The target is NADH-quinone oxidoreductase subunit E from Planctomycetota.

Target sequence: MPPAKELGEEQAVNDKQTPTEVPCETGRQILSEGLRDRIRAYLPRYPSPRAVVLPALHLIQQELGCVPPQAVRELAALLGIPAPEIQDTLTFYGFFKQHKPLGKYRVWVCRSLSCAICGGEDLLGYLQEKWQIEPGDTTADGRFTLEAAECLGACEMAPAVLINETIHARVTREKLDEILDQLP

Starting minibinder, 69 residues: GLSFLRRKMEKIEELLKEFKAAKSPEEKQRIKEEILVELDEIFYNGKSMPEMPMYQPQIHQFFFEIFNQ

Modelled complex:
């Protein structure tokens, strides 16, 4: 889908675009009506629309694989919250992708000083070279998304690798290859 | 008394214990949603607090425990 510079706005931006919360009617919505209904179902369960932002971002990423900038704008209109505030929340927590879908396995590798001090191998650099991707990217076969984490645990676990919800401690290159080869 | 952030972190830790103990997918999802609300309140109500940076690593770990499934 090419980037949209104009989202069918009838109102000029000269302060007029602040009331552009009129629903997008282009038929180019990326949030399905079913997903919108699930997000709306949160509203009576939480104290305010702002409290729905994180659960909604999670649902969007689950369905689409990422949270495209258009999804942020559509969510903003749905909740009546300025899109920049949703973007700030998304950026602050660092778990959401906006441009490329997550792979089947999300692989977090610690880049923290504690891993380096403990004499661990440079597993992040190893995977970058092996997979020919940068942190944040997904392998071409769609299996692995590489992530750099600021801290995954104590020095006794270093270097640590988190694959989805399973943490692996004291990982060498050889152990990492074995772990990754055993994944379905 | 306890600071806003300290109270929120303690509440999320208790919710995580319940999350790990929950047996049904429906209960796990409900608890995850409660944790997500608390994390959003931390962002919007705590982001300017000077102690916020000391809690960032723990907040990231909470996300890993509920989002990377």
């Amino acid at each position: 889908m090419p980037p949209a510079k104009e989202l069918g706005e009838e109102q000029a931006v000269n302060d007029k675009q602040t009331p552009t919360e009129v629903p997008c009617e282009t038929g180019r919505q990326i949030l399905s009506e079913g997903l919108r209904d699930r997000i709306r179902a949160y509203l009576p369960r939480y104290p305010s629309p702002r409290a729905v932002v994180l659960p909604a971002l999670h649902l969007i990423q689950q369905e689409l694989g990422c949270v495209p900038p258009q999804a942020v704008r559509e969510l903003a209109a749905l909740l009546g919250i300025p899109a920049p505030e949703i973007q700030d929340t998304l950026t602050f927590y660092g778990f959401f992708k906006q441009h490329k879908p997550l792979g089947k396995y999300r692989v977090w590798v610690c880049r923290s000083l504690s891993c380096a001090i403990c004499g661990g191998e440079d597993l992040l650099g190893y995977l970058q070279e092996k997979w020919q991707i940068e942190p944040g990217d997904t392998t071409a076969d769609g299996r692995f998304t590489l992530e750099a984490a600021e801290c995954l645990g104590a020095c006794e676990m270093a270097p640590a690798v988190l694959i989805n919800e399973t943490i692996h401690a004291r990982v060498t290159r050889e152990k990492l290859d074995e772990i990754l080869d055993q994944l379905p | 008394g306890l600071s806003f952030l300290r109270r929120k972190m303690e509440k999320i830790e208790e919710l995580l214990k319940e999350f790990k103990a929950a047996k049904s997918p429906e209960e796990k999802q409900r608890i995850k949603e409660e944790i997500l609300v608390e994390l959003d309140e931390i962002f919007y109500n705590g982001k300017s607090m000077p102690e916020m940076p000391m809690y960032q690593p723990q907040i990231h770990q909470f996300f890993f425990e509920i989002f990377n499934q």

All structures and outcomes described here are computed predictions, and none has been verified by measurement.

Problem: L39T+F43S replaces two hydrophobic residues in the binder's second helix with small polar ones. The starting design has no reliable placement on the target, so their contacts are unknown. True or false: this variant and the start bind about equally?

Solution: False; the variant is predicted to bind worse. Its placement is also uncertain, so the loss of hydrophobic surface is only a possible cause.

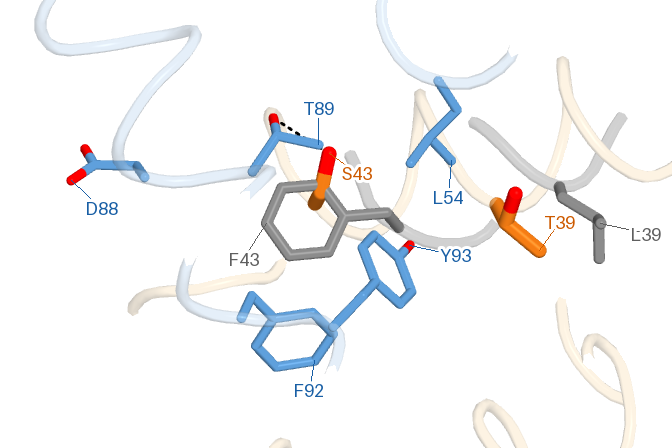
L39T+F43S with target L54, D88, T89, F92 and Y93, showing old side chains in gray, new ones in orange and target residues in blue. The close-ups each come from a single predicted structure, whose polar contacts are dashed; the text follows the consensus of the predictions, so the two can differ.

Problem: F63K exchanges an aromatic ring in the binder's third helix, its partners unknown, for a flexible, positively charged side chain. Can I order it without worrying about losing binding?

Solution: No, binding is expected to drop. Neither version settles on the target, so no contact explains the decline.

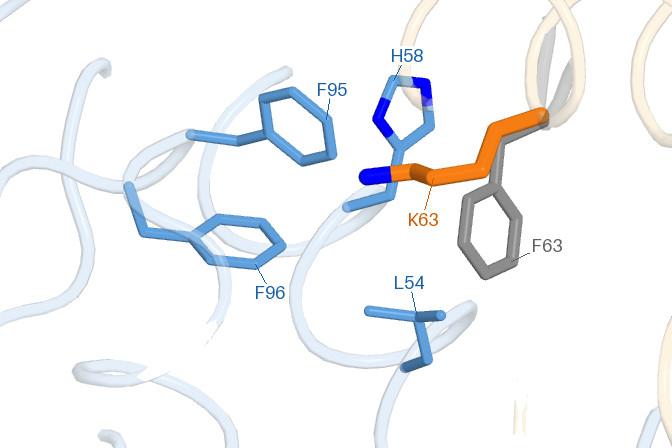
F63K with target L54, H58, F95 and F96, the old binder overlaid on the new pose.

Problem: L39F+Y44G adds a ring at one position in the binder's second helix and removes a side chain at another. Neither original residue has established contacts. What's the verdict?

Solution: Unfavorable, with weaker predicted binding and no dependable pose. Glycine may loosen the helix, but the two effects cannot be separated.

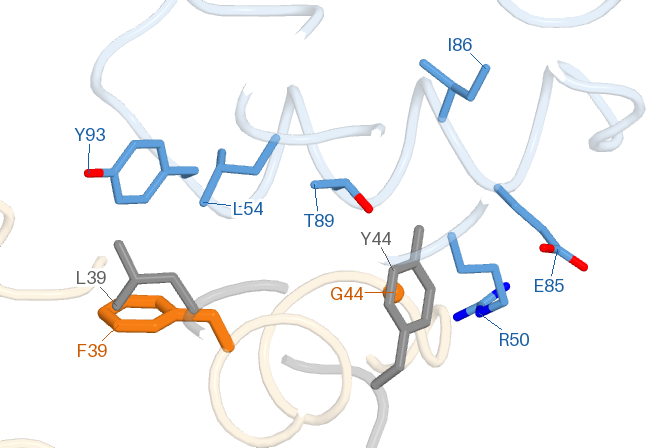
L39F+Y44G with target R50, L54, E85, T89 and Y93.

Problem: F63R puts arginine in place of the binder's F63, whose contacts are undefined. Does it reduce affinity?

Solution: Yes, predicted affinity decreases, and the placement stays unresolved. Since lysine also fares worse, this position may prefer a hydrophobic ring to a positive charge.

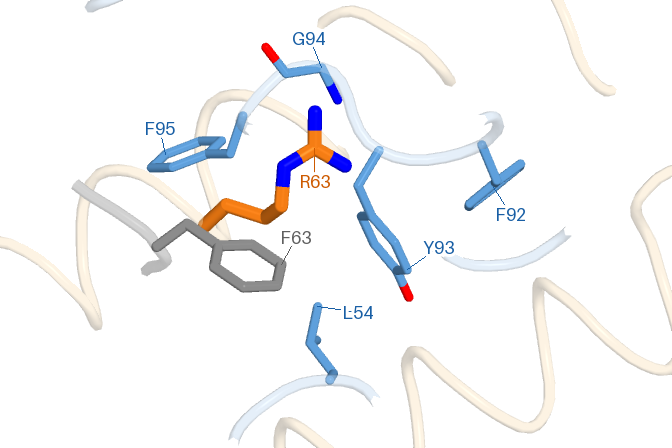
F63R with target L54, F92, Y93, G94 and F95.

Problem: K32A+Y44G trims two long side chains, neither with known partners, from the binder's second helix. Compared with the best design so far, does this version have improved binding?

Solution: No, modelled binding declines, with no trustworthy pose to show why. Both variants containing Y44G lose ground, though neither tests it alone.

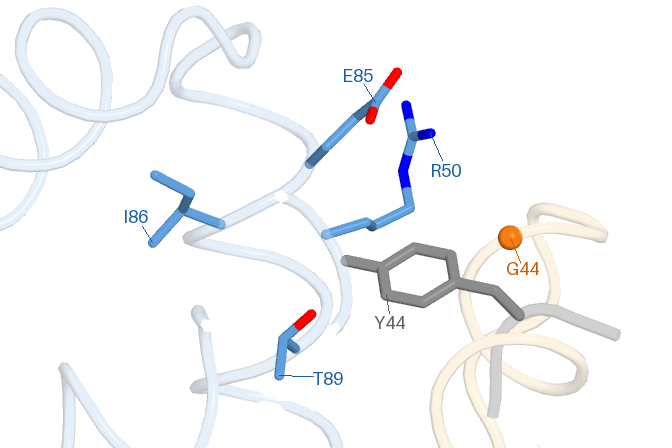
Y44G with target R50, E85, I86 and T89.

Problem: L36P+F67S replaces a leucine in the binder's second helix and a phenylalanine in its third, both without assignable contacts. What does it do to affinity?

Solution: It lowers predicted affinity, and the binding geometry remains unclear. Proline tends to disrupt helices and serine offers little hydrophobic surface, so either could contribute.

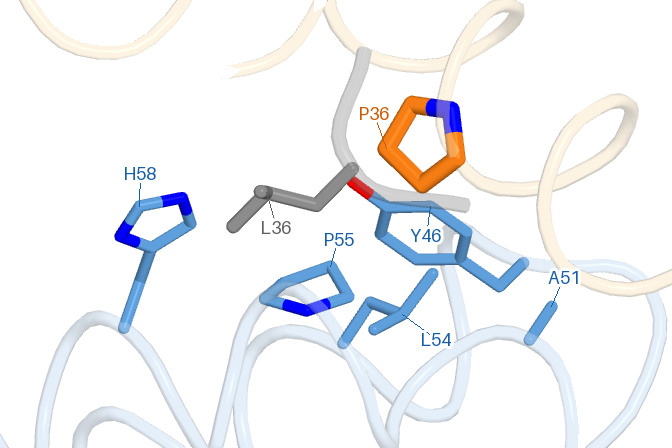
L36P with target Y46, A51, L54, P55 and H58.

Problem: I59M swaps a branched side chain in the binder's third helix, its contacts undetermined, for a more flexible hydrophobic one. True or false: binding stays about the same?

Solution: False; computed binding is worse. Side-chain shape may matter here, but there is no settled pose to confirm that.

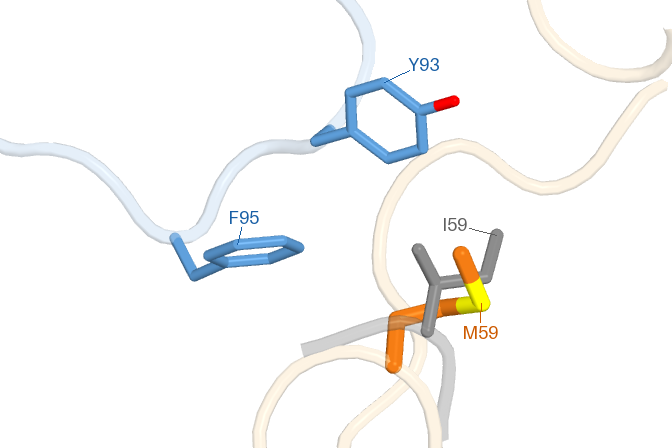
I59M with target Y93 and F95, the old binder overlaid on the new pose.

Problem: L39F+Q56L enlarges a hydrophobic residue in the binder's second helix and replaces a polar one in its third. What the originals touch is uncertain. Can I order this variant without risking binding?

Solution: No, the prediction is for weaker binding, again without a clear placement. Extra hydrophobic bulk does not seem to be enough. The start remains the best design so far.

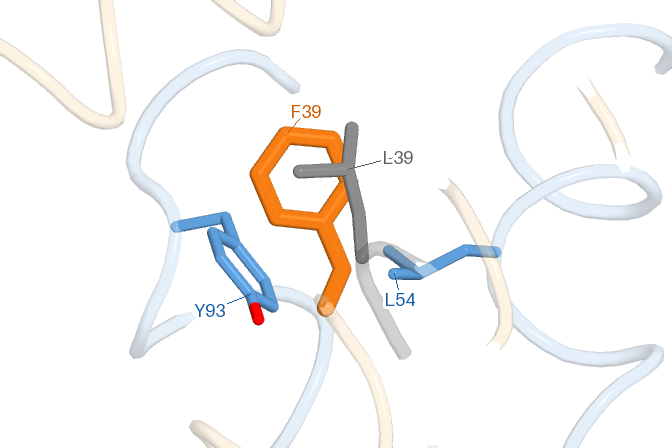
L39F with target L54 and Y93.

Problem: Q29E+E65I adds a negative charge to the binder's second helix and removes one from its third. Neither Q29 nor E65 has identifiable partners. What's the verdict?

Solution: Favorable: predicted binding improves greatly, and both substitutions carry forward. The binder now takes a defined position, with its E29 forming a salt bridge to target R45, while its I65 makes no consistent target contact. The charge pair may help orient the binder, although removing E65 could matter too, and neither substitution is tested alone.

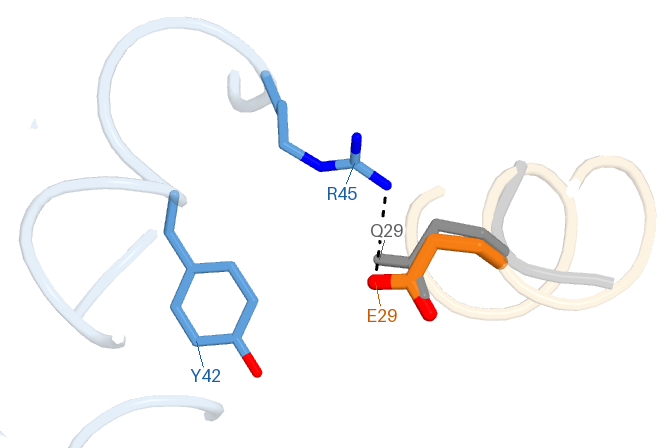
Q29E with target Y42 and R45, the old binder overlaid on the new pose.

Problem: F43K places lysine in the second helix of the new best design so far, where F43 rests against target D88, T89, F92 and Y93. Does it reduce affinity?

Solution: No, predicted affinity rises sharply, and F43K is kept. K43 retains those neighbors while adding a salt bridge to target D88 and a hydrogen bond to target T89. Elsewhere, binder V37 meets target Y46, and binder Y44 packs against and hydrogen-bonds to target E85. Binder Q56 loses its hydrogen bond to the backbone of target F92.

Lysine probably suits this mixed patch because its carbon chain can lie against the rings while its charged tip serves the polar groups. The serine tried earlier alongside L39T has neither that reach nor that charge.

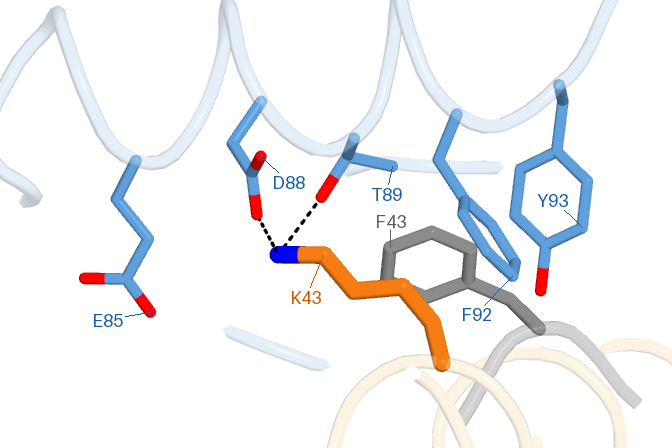
F43K with target E85, D88, T89, F92 and Y93.

Problem: H60N alters the binder's third helix where H60 lies against target F95 and W108. Does this version bind better than the best design so far?

Solution: No, predicted binding is on a par, so H60 stays. N60 touches the same aromatic residues, suggesting that the histidine ring is not essential for this contact.

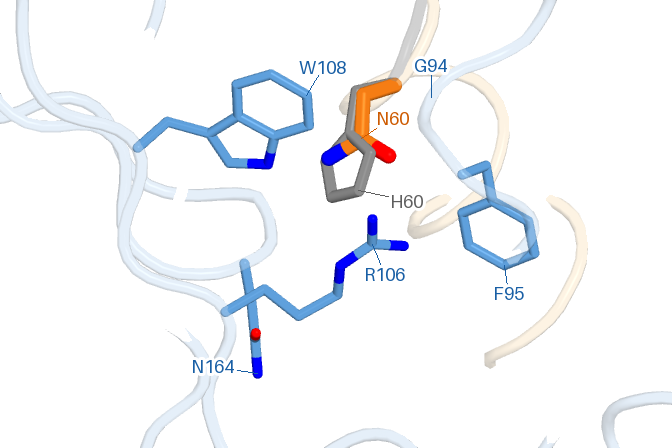
H60N with target G94, F95, R106, W108 and N164, the old binder overlaid on the new pose.

Problem: Q56E+P57L changes adjacent residues in the binder's third helix. Q56 only grazes target F92, and P57 just reaches target E150. What does the pair do to affinity?

Solution: It raises computed affinity, and both substitutions carry forward. E56 contacts target A149 and E150 and hydrogen-bonds to the latter's backbone. L57 nestles among target W108, A149, C151, L162 and I167, with a main-chain hydrogen bond to the backbone of target E150. Nearby, binder P53 now meets target E150, and binder M54 gains packing and a backbone-to-backbone hydrogen bond with target L152.

Leucine plausibly fills a hydrophobic patch and draws the neighboring backbone close enough to bond, though this variant alone cannot divide the credit.

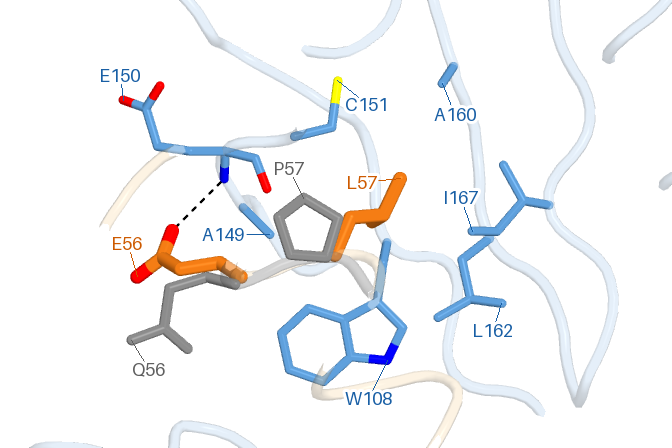
Q56E+P57L with target W108, A149, E150, C151, L162 and I167, the old binder overlaid on the new pose.

Problem: F64H puts a more polar ring in the binder's third helix, where F64 leans on target N164 and E165. True or false: the variant and the best design so far bind about equally?

Solution: True, they are predicted to bind about equally, and F64 stays. H64 touches target F95, R106 and N164 and hydrogen-bonds to target W108. It no longer reaches target E165, and binder E56 stops packing against target E150. The gains and losses may simply cancel.

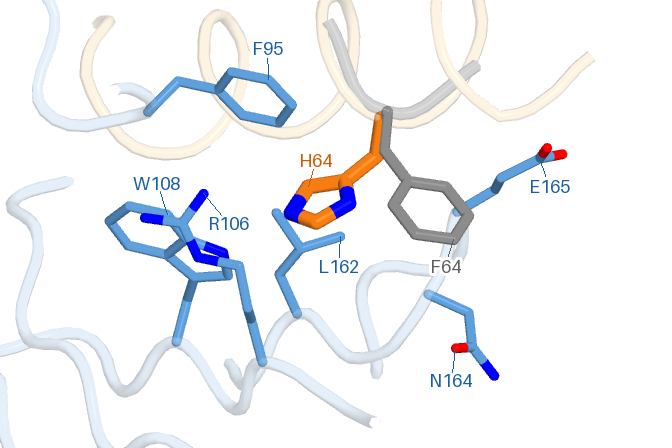
F64H with target F95, R106, W108, N164 and E165.

Problem: M54W+Q58I introduces a bulky ring and a branched side chain into the binder's third helix. M54 lies against target L152, their backbones hydrogen-bonded, while Q58 only brushes target I167. Can I order this variant and count on keeping binding?

Solution: No, predicted binding falls steeply, and the pair is dropped. The binder no longer has a reliable placement. Tryptophan may be too large for the close approach to target L152, but Q58I could also be responsible.

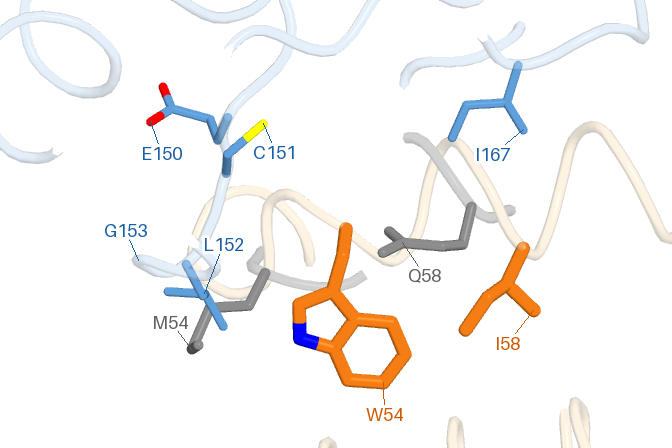
M54W+Q58I with target E150, C151, L152, G153 and I167.

Problem: F63V shrinks a residue in the binder's third helix that now sits among target L54, Y93, F95 and F96. What's the verdict?

Solution: Unfavorable, with weaker modelled binding, so F63 stays. V63 reaches only target Y93 and F95. Binder L36 and F67 gain contact with target L54, and binder H60 with target Y93, but binder P53 and M54 lose their hold on target E150 and L152.

Valine probably underfills the site and lets the binder shift. Together with the lysine and arginine variants, this suggests a need for both bulk and hydrophobic character.

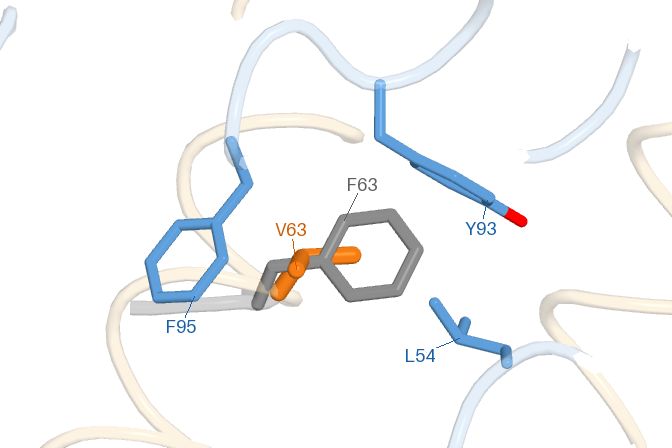
F63V with target L54, Y93 and F95, the old binder overlaid on the new pose.

Problem: L57P restores the binder's original proline while retaining E56. L57 contacts target W108, A149, C151, L162 and I167, and its backbone bonds to that of target E150. Does the substitution reduce affinity?

Solution: Yes, predicted affinity decreases, so L57 stays. P57 makes only glancing contact with target C151, and binder P53 and M54 lose their contacts with target E150 and L152. Binder F64 picks up target F95 and R106, apparently without compensating.

This variant isolates position 57 and shows that leucine contributes in its own right. Proline has less reach and lacks a backbone NH, which may explain the lost packing and hydrogen bonding.

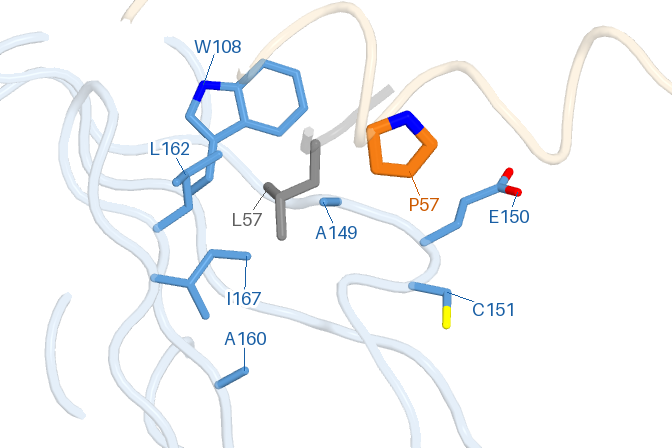
L57P with target W108, A149, E150, C151, L162 and I167.

The best design overall carries Q29E+F43K+Q56E+P57L+E65I. It has a confidently modelled interface and is predicted to bind far better than the start.

Final sequence: GLSFLRRKMEKIEELLKEFKAAKSPEEKERIKEEILVELDEIKYNGKSMPEMPMYELQIHQFFFIIFNQ

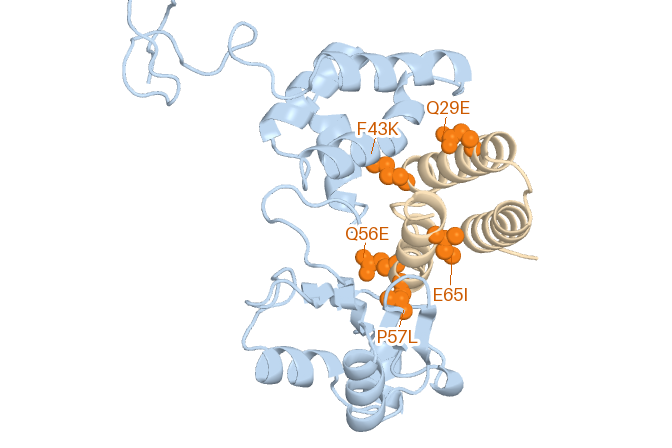
The final complex, with the target in pale blue, the binder in pale orange and side chains that differ from the start as orange spheres.

The predictions favor a binder whose second helix matches the target's charges. Binder E33 pairs with target R45, binder D40 with target R50, and binder K43 and the loop residue K47 with target D88, while binder Y44 hydrogen-bonds to target E85. The evidence is clearest at binder position 43, where a long, positive side chain combines packing with polar bonding. The salt bridge from binder E29 is absent from the final interface, so its lasting role is uncertain.

On the third helix, the predictions favor hydrophobic side chains that fit their sites: leucine at 57 for the patch around target W108, L162 and I167, and phenylalanine at 63 for target L54, Y93, F95 and F96. Backbone hydrogen bonds from binder M54 and L57 to target L152 and E150 accompany that fit. Binder positions 60 and 64 seem more forgiving, accepting asparagine and histidine respectively.

The predictions disfavor proline at binder position 57, a small or positive residue at 63, and especially M54W+Q58I. I59M and the pairs that put glycine or proline into the second helix also look best avoided, although they are tried only in the starting design, whose placement is uncertain.